The starting design is a 74-residue helical minibinder that lays its first and third helices against its target, the molybdopterin synthase sulfur carrier subunit from Opitutae. None of the binders here has been made or assayed: structures and binding effects alike are predictions.

Target sequence: MSRPIHVRFFAILREQAGVSTLTLDTVSPDAATLYAELQGRCPGLTFPVALLKVSRNEAYVDLTTPLAAGDRVVFIPPVAGG

Starting design: PNYTKDSAAEVINVGLAAFKTLTTSDSRRIKTRAVDEFERLSAALVRDAPEIASDEDRESFALLGRILRTELAQ

Folding the sequences together gives this model.
């Protein structure tokens, strides 16, 4: 079922998406699928999902961890430079 | 310290480096110092140059700090 998910972007992802946060109603079952949906909504969001880490409700989780209504998902890009 | 318009992004990058340390190091001491460094730098920027740290930046610092502390406690 479609349910609200809260998303936050840092660093390069914030720049590419054009926003720091958004909430969307989605059926995406996990963060990997959610990220692909977000790329469809935000054409500038070109950073490859394979290089990302993700936090769900402030805990580090796998991209395939199931999401539930009201979850707070943060996509964490690698450190710049270096 | 000289703060510039880029300082908030630099602090976020220190936080991302701390997250990398948490996921790659076996040393709790090294992990703790990395998180402490991020928290010190973010607090100092907000305290000493509040005009540079936007509300969104402050929210990002707080959230990243909570993510780091949750992971450090694991």
């Amino acid at each position: 079922m479609s349910r609200p998910i809260h998303v936050r972007f840092f660093a390069i992802l914030r720049e590419q998406a054009g926003v720091s946060t958004l909430t969307l109603d989605t059926v995406s079952p996990d963060a990997a699928t959610l990220y692909a949906e977000l790329q469809g909504r935000c054409p500038g969001l070109t950073f490859p999902v394979a290089l990302l880490k993700v936090s769900r409700n402030e805990a580090y989780v796998d991209l395939t961890t199931p999401l539930a209504a009201g979850d707070r998902v943060v996509f964490i890009p690698p450190v710049a430079g270096g | 310290p000289n703060y510039t318009k880029d300082s908030a992004a630099e602090v976020i990058n220190v936080g991302l480096a701390a997250f990398k340390t948490l996921t790659t190091s076996d040393s709790r001491r090294i992990k703790t110092r990395a998180v402490d460094e991020f928290e010190r730098l973010s607090a100092a920027l907000v305290r000493d140059a509040p005009e540079i740290a936007s509300d969104e930046d402050r929210e990002s610092f707080a959230l990243l700090g909570r993510i780091l502390r949750t992971e450090l406690a694991q």

On binder helix 1, Asn13, Leu16 and Ala17 meet the target's C-terminal loop at Pro77, Val79 and Ala80, while the binder's Phe19 and Thr23 rest on target Tyr60. Helix 3 brings the acidic Glu56, Asp57 and Glu59 to target Arg8 and Arg14. Further along, its Leu63, Leu64 and Ile67 cover a strand surface that includes target Phe10 and Val74.

Trial 1. What happens when helix 3 takes the replacements D57A, E59D and T70S?

Result: The variant is a poorer predicted binder than the start. Binder Asp57 and Glu59 form salt bridges with target Arg14 and Arg8, respectively, and neither Ala57 nor Asp59 preserves its bridge. Ser70 trades the threonine's packing against target Glu58 and Ala59 for a hydrogen bond to the Glu58 backbone. Lost charge pairing may contribute, but the three effects cannot be separated.

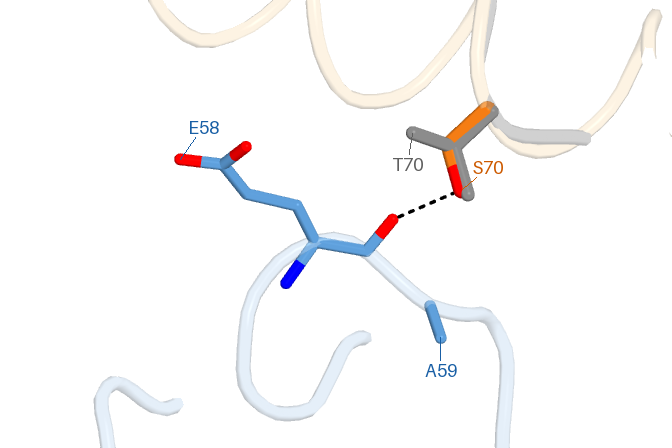
T70S beside target Glu58 and Ala59, with the old side chain in gray, the new one in orange and target residues in blue. Dashes in these pictures mark polar contacts in a single prediction; the text follows the consensus of the predictions, so the two can differ.

Trial 2. How does the starting design fare with I12R and L16F in helix 1, plus E59D?

Result: Predicted affinity falls sharply, and the model cannot place the variant reliably. In the start, binder Leu16 lies against target Pro77 and Val79, Ile12 grazes target Ala11, and Glu59 pairs with target Arg8. A bulky ring or a new positive charge might disturb the seating of helix 1, though no single replacement can be blamed.

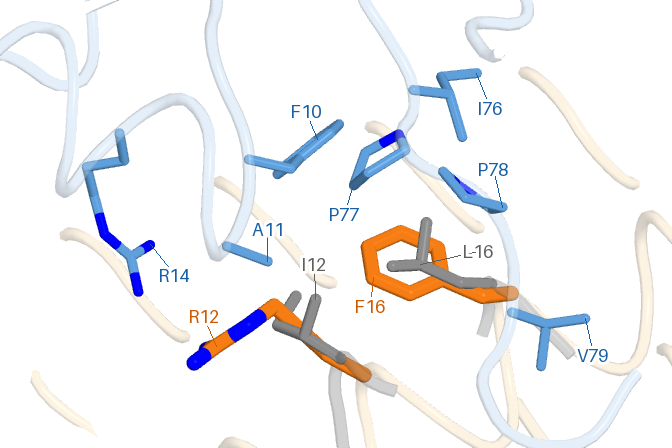
L16F and I12R, with target residues including Phe10, Ala11, Pro77 and Val79.

Trial 3. What does N13W, in helix 1, do on its own?

Result: It is predicted to be strongly deleterious. Binder Asn13 sits against target Ala80 and hydrogen-bonds to its backbone. Trp13 leans on target Val79 instead, as does binder Lys20. The large indole may fit poorly beside this loop, so the missing hydrogen bond need not be the cause.

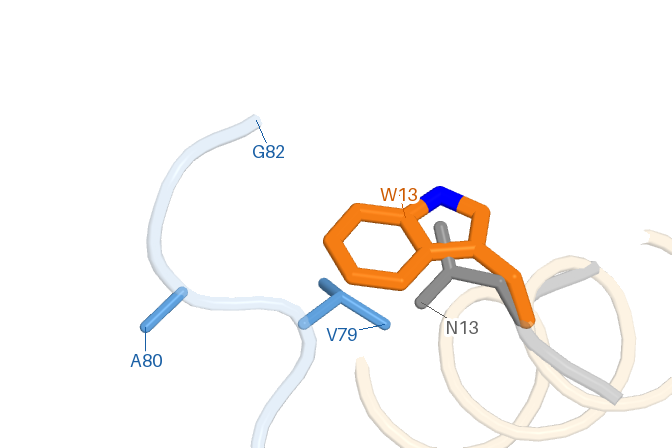
N13W near target Val79, Ala80 and Gly82.

Trial 4. How does S60Y, in helix 3, compare with the start?

Result: The variant is far less likely to bind, by the model. Binder Ser60 touches target Phe10 and hydrogen-bonds to target Arg8, whereas tyrosine keeps only the Phe10 contact. Elsewhere, binder Asn13 loses its hydrogen bond to target Ala80, Ala17 leaves target Val79, and Asp57 loses its bridge to target Arg14. Such scattered losses suggest that the ring needs more room than it has and shifts the whole binder.

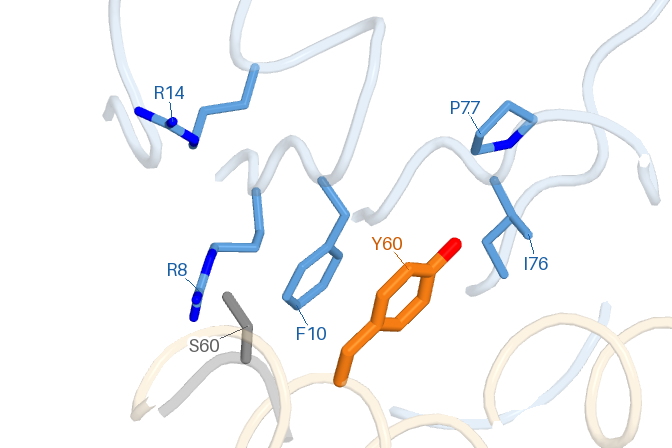
S60Y among target Arg8, Phe10, Arg14, Ile76 and Pro77.

Trial 5. What follows from combining N13V and F19M in helix 1 with R66Y in helix 3?

Result: This is a much poorer predicted binder, with no dependable bound arrangement. The replacements remove the amide that bonds to target Ala80, the ring that rests on target Lys53, Tyr60 and Ile76, and the charge that pairs with target Glu58. Any of these losses could matter.

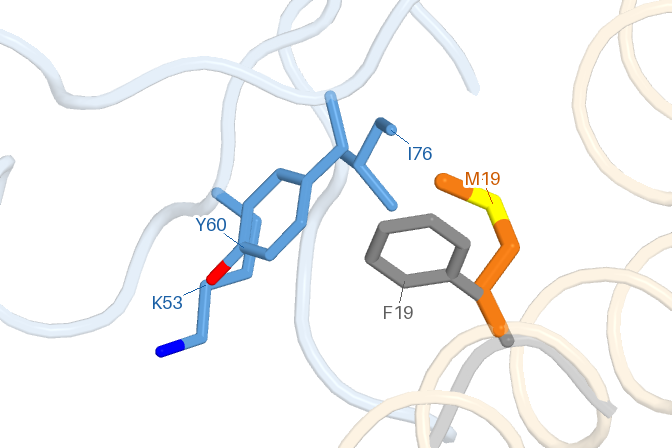
F19M, with the variant laid onto the earlier design's pose, beside target Lys53, Tyr60 and Ile76.

Trial 6. What is the joint effect of N13R, L63Q and I67K?

Result: Predicted affinity drops far below that of the start, and the binder's placement becomes uncertain. In the start, binder Leu63 contacts target Arg8 and Phe10, Ile67 contacts target Ser55, and both reach target Glu58 and Val74. Polar side chains are probably costly to bury here, although the change at binder Asn13, beside target Ala80, may share the blame.

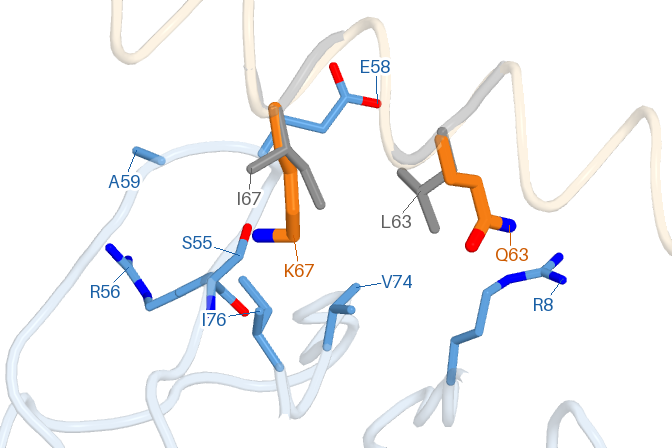
I67K and L63Q, superposed on the earlier design's pose, near target Arg8, Ser55, Glu58 and Val74.

Trial 7. How does helix 1 respond to the single replacement L16M?

Result: The change is predicted to be highly deleterious. Binder Leu16 nestles against target Pro77 and Val79, but with methionine the model finds no convincing complex. Both side chains are hydrophobic and similar in size, so the site seems to depend on leucine's branched shape. That would also fit the outcome of the variant containing L16F.

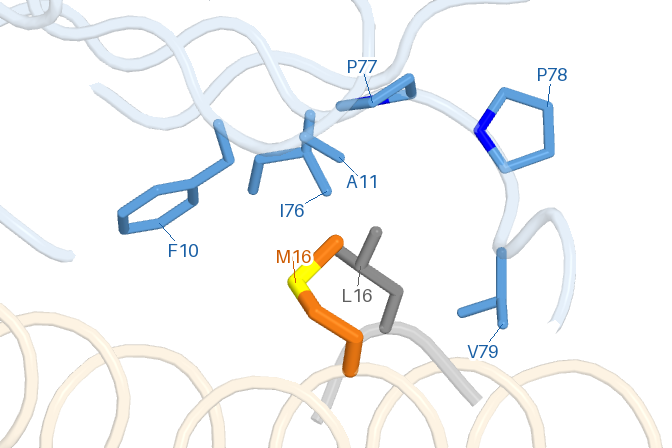
L16M with target residues including Ile76, Pro77, Pro78 and Val79.

Trial 8. What comes of E56G, near the beginning of helix 3?

Result: Predicted affinity falls, and the start remains the best design so far. Binder Glu56 makes a salt bridge with target Arg14 and a hydrogen bond to target Ser20. Glycine makes neither and only brushes target Arg8, while binder Leu63 slips off target Phe10. Losing the carboxylate is the likely cost, and glycine may also loosen the helix.

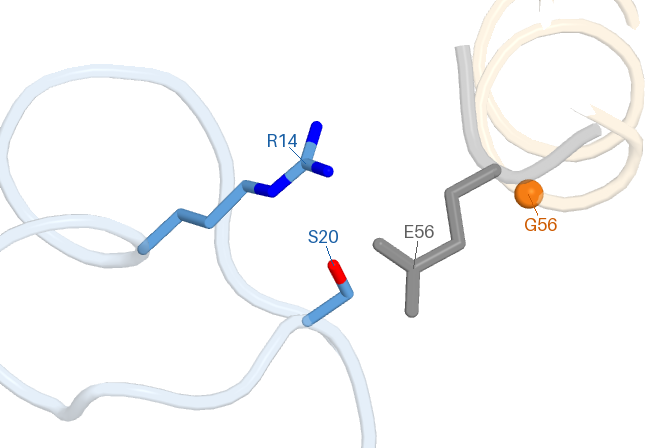
E56G opposite target Arg14 and Ser20.

Trial 9. What comes of E56D at the same position?

Result: The variant is a better predicted binder and becomes the best design so far. Binder Asp56 keeps the links to target Arg14 and Ser20 and adds a salt bridge with target Arg8. Aspartate is one methylene shorter than glutamate, which appears to hold the charge where both arginines can reach it. E56D is carried forward.

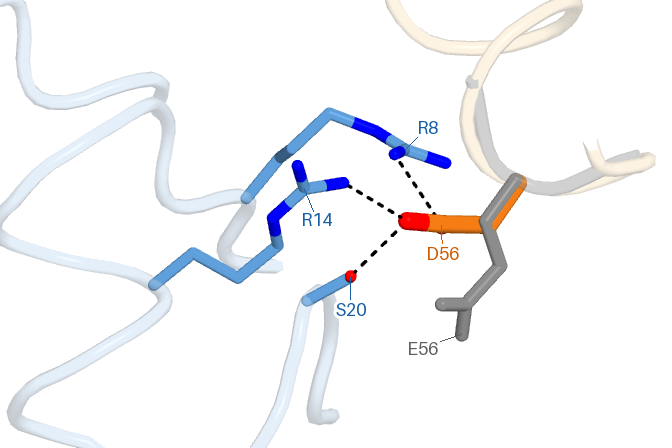
E56D with target Arg8, Arg14 and Ser20.

Trial 10. What happens on adding I30R in helix 2, I52L in a loop and E59D in helix 3?

Result: Predicted affinity rises, and all three replacements join the best design so far. The contacts do not explain the gain. Binder positions 30 and 52 have no lasting contact with the target before or after, and Asp59 only skims target Arg8, where Glu59 makes a salt bridge. No replacement earns individual credit, but that bridge is evidently dispensable in this setting.

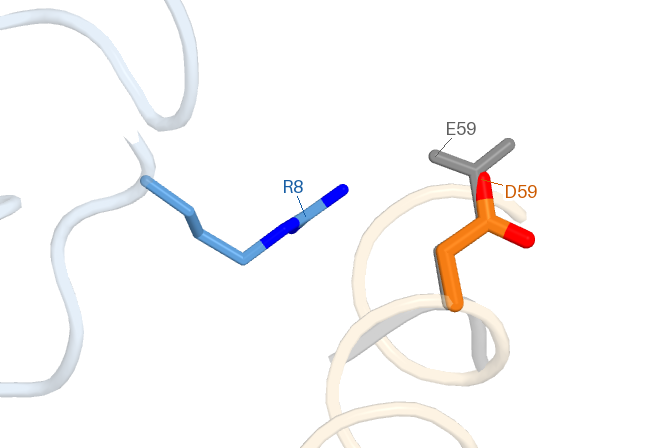
E59D next to target Arg8.

Trial 11. How does F19M alone affect the best design so far?

Result: By the model, the variant is much less likely to bind. Binder Phe19 spans target Lys53, Tyr60 and Ile76, while methionine reaches only Tyr60. Other contacts rearrange: binder Thr23 moves from target Tyr60 to Lys53, Ile67 meets target Ile76, and Thr70 hydrogen-bonds to the backbone of target Glu58. The broad aromatic ring apparently fills this site in a way that a slender chain cannot.

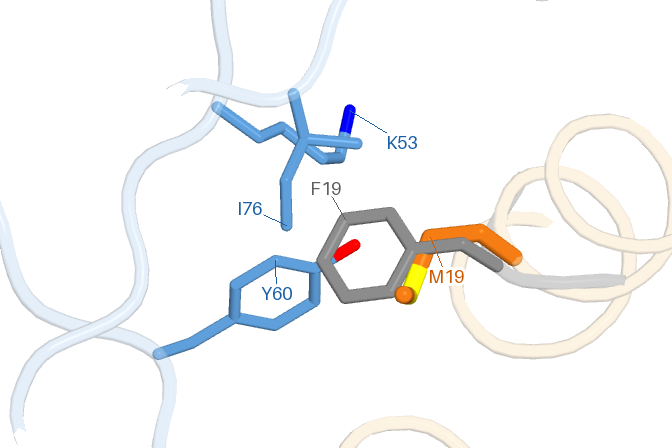
F19M facing target Lys53, Tyr60 and Ile76.

Trial 12. What is the effect of A17L, in helix 1?

Result: It is predicted to be about neutral and is not kept. Like alanine, binder Leu17 rests on target Val79, but binder Asn13 loses both its packing and its hydrogen bond with target Ala80. Extra nonpolar surface may offset that loss, or those contacts may be worth little.

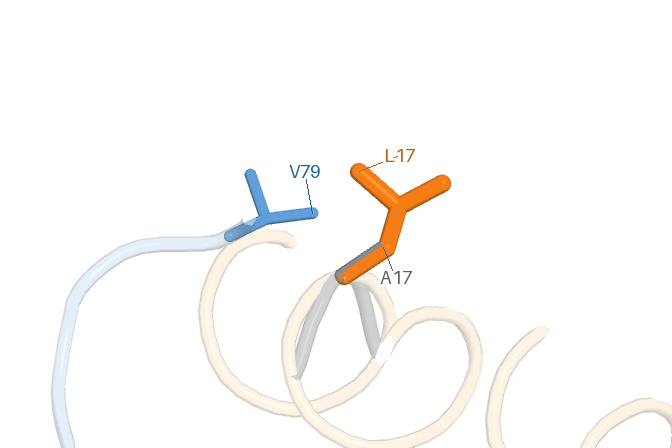
A17L beside target Val79.

Trial 13. And what is the effect of A17R?

Result: Predicted affinity is essentially unchanged, so alanine stays. Binder Arg17 also lies on target Val79, presumably through its aliphatic stem, and Asn13 again parts from target Ala80. The position seems to accept both bulk and charge without profiting from either.

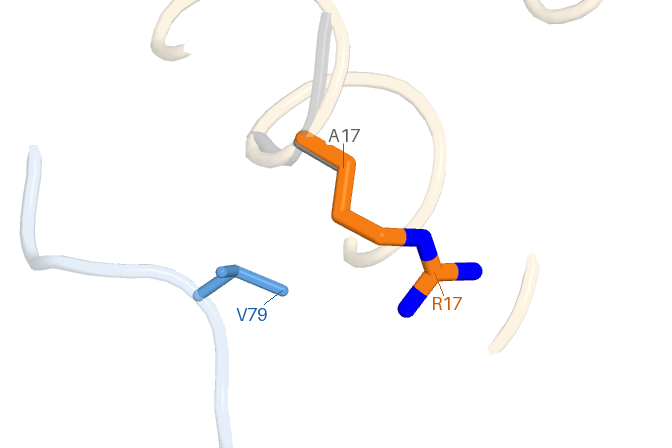
A17R beside target Val79.

Trial 14. How does the design fare with T70R, toward the end of helix 3?

Result: It is about as likely to bind as before, by the model, and threonine is retained. Binder Thr70 touches target Glu58 and Ala59. Arginine keeps the Ala59 contact and exchanges the other for a hydrogen bond to the backbone of target Asn57, which looks like an even trade.

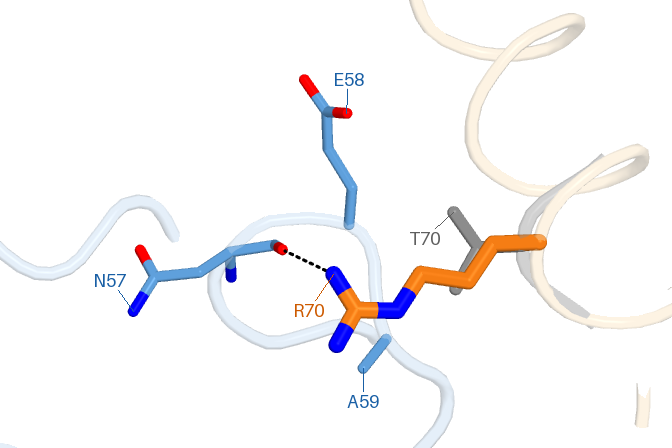
T70R near target Asn57, Glu58 and Ala59.

Trial 15. What does I12M do in helix 1?

Result: The replacement is predicted to be beneficial and enters the best design so far. Binder Ile12 hardly reaches target Phe10, whereas Met12 settles against the ring, and binder Ile67 now contacts it too. The longer, flexible side chain probably completes a hydrophobic cluster around target Phe10 that draws on both interface helices.

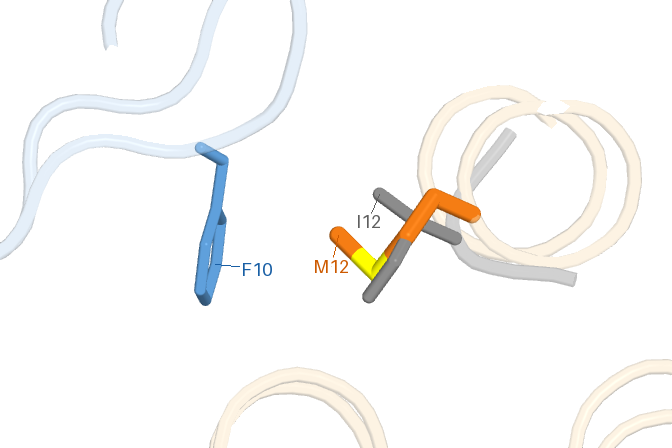
I12M and target Phe10.

Trial 16. What does I67K do in helix 3?

Result: Predicted affinity falls steeply, leaving no trustworthy model of the complex, and the replacement is dropped. Binder Ile67 sits among target Phe10, Ser55, Glu58 and Val74. Lysine might seem a natural partner for that glutamate, but the cost of burying its charge beside the nonpolar residues probably dominates. This agrees with trial 6, which includes the same replacement.

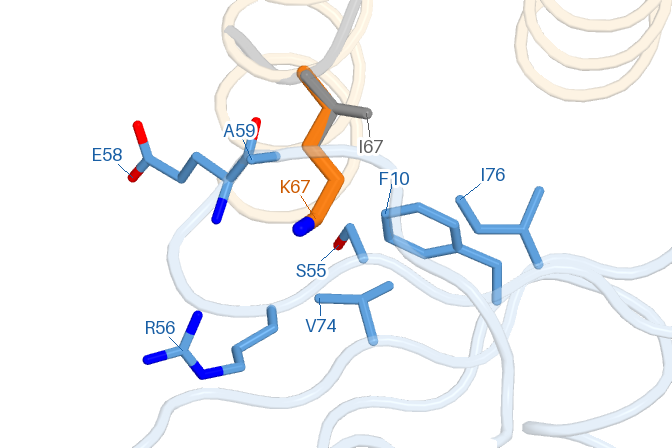
I67K, overlaid on the earlier design's pose, with target residues including Phe10, Ser55, Glu58 and Val74.

The best design overall is that of trial 15, carrying I12M, I30R, I52L, E56D and E59D. It is a far better predicted binder than the start, and its interface is modelled with confidence.

Final design: PNYTKDSAAEVMNVGLAAFKTLTTSDSRRRKTRAVDEFERLSAALVRDAPELASDDDRDSFALLGRILRTELAQ

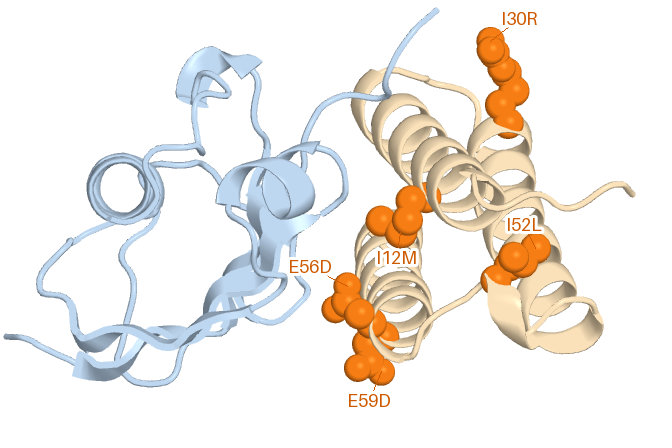
The whole final complex, with the target in pale blue, the binder in pale orange and side chains that differ from the start as orange spheres.

Against this target, the predictions favor a closely fitted hydrophobic center. Binder Met12, Leu63, Leu64 and Ile67 gather around target Phe10, a branched Leu16 meets target Pro77 and Val79, and an aromatic Phe19 spans target Lys53, Tyr60 and Ile76. Around that center they favor compact polar side chains on the binder: aspartate at 56 for target Arg8, Arg14 and Ser20, serine at 60 beside target Arg8, and asparagine at 13 beside target Ala80. Binder Asp57 and Arg66 supply salt bridges to target Arg14 and Glu58, though neither is varied alone.

Binder positions 17 and 70 tolerate the single replacements tried, with no predicted gain. The changes to avoid, by the model, are large aromatic rings at 13 or 60, methionine at 16 or 19, glycine in place of the acid at 56, and a buried positive charge at 67.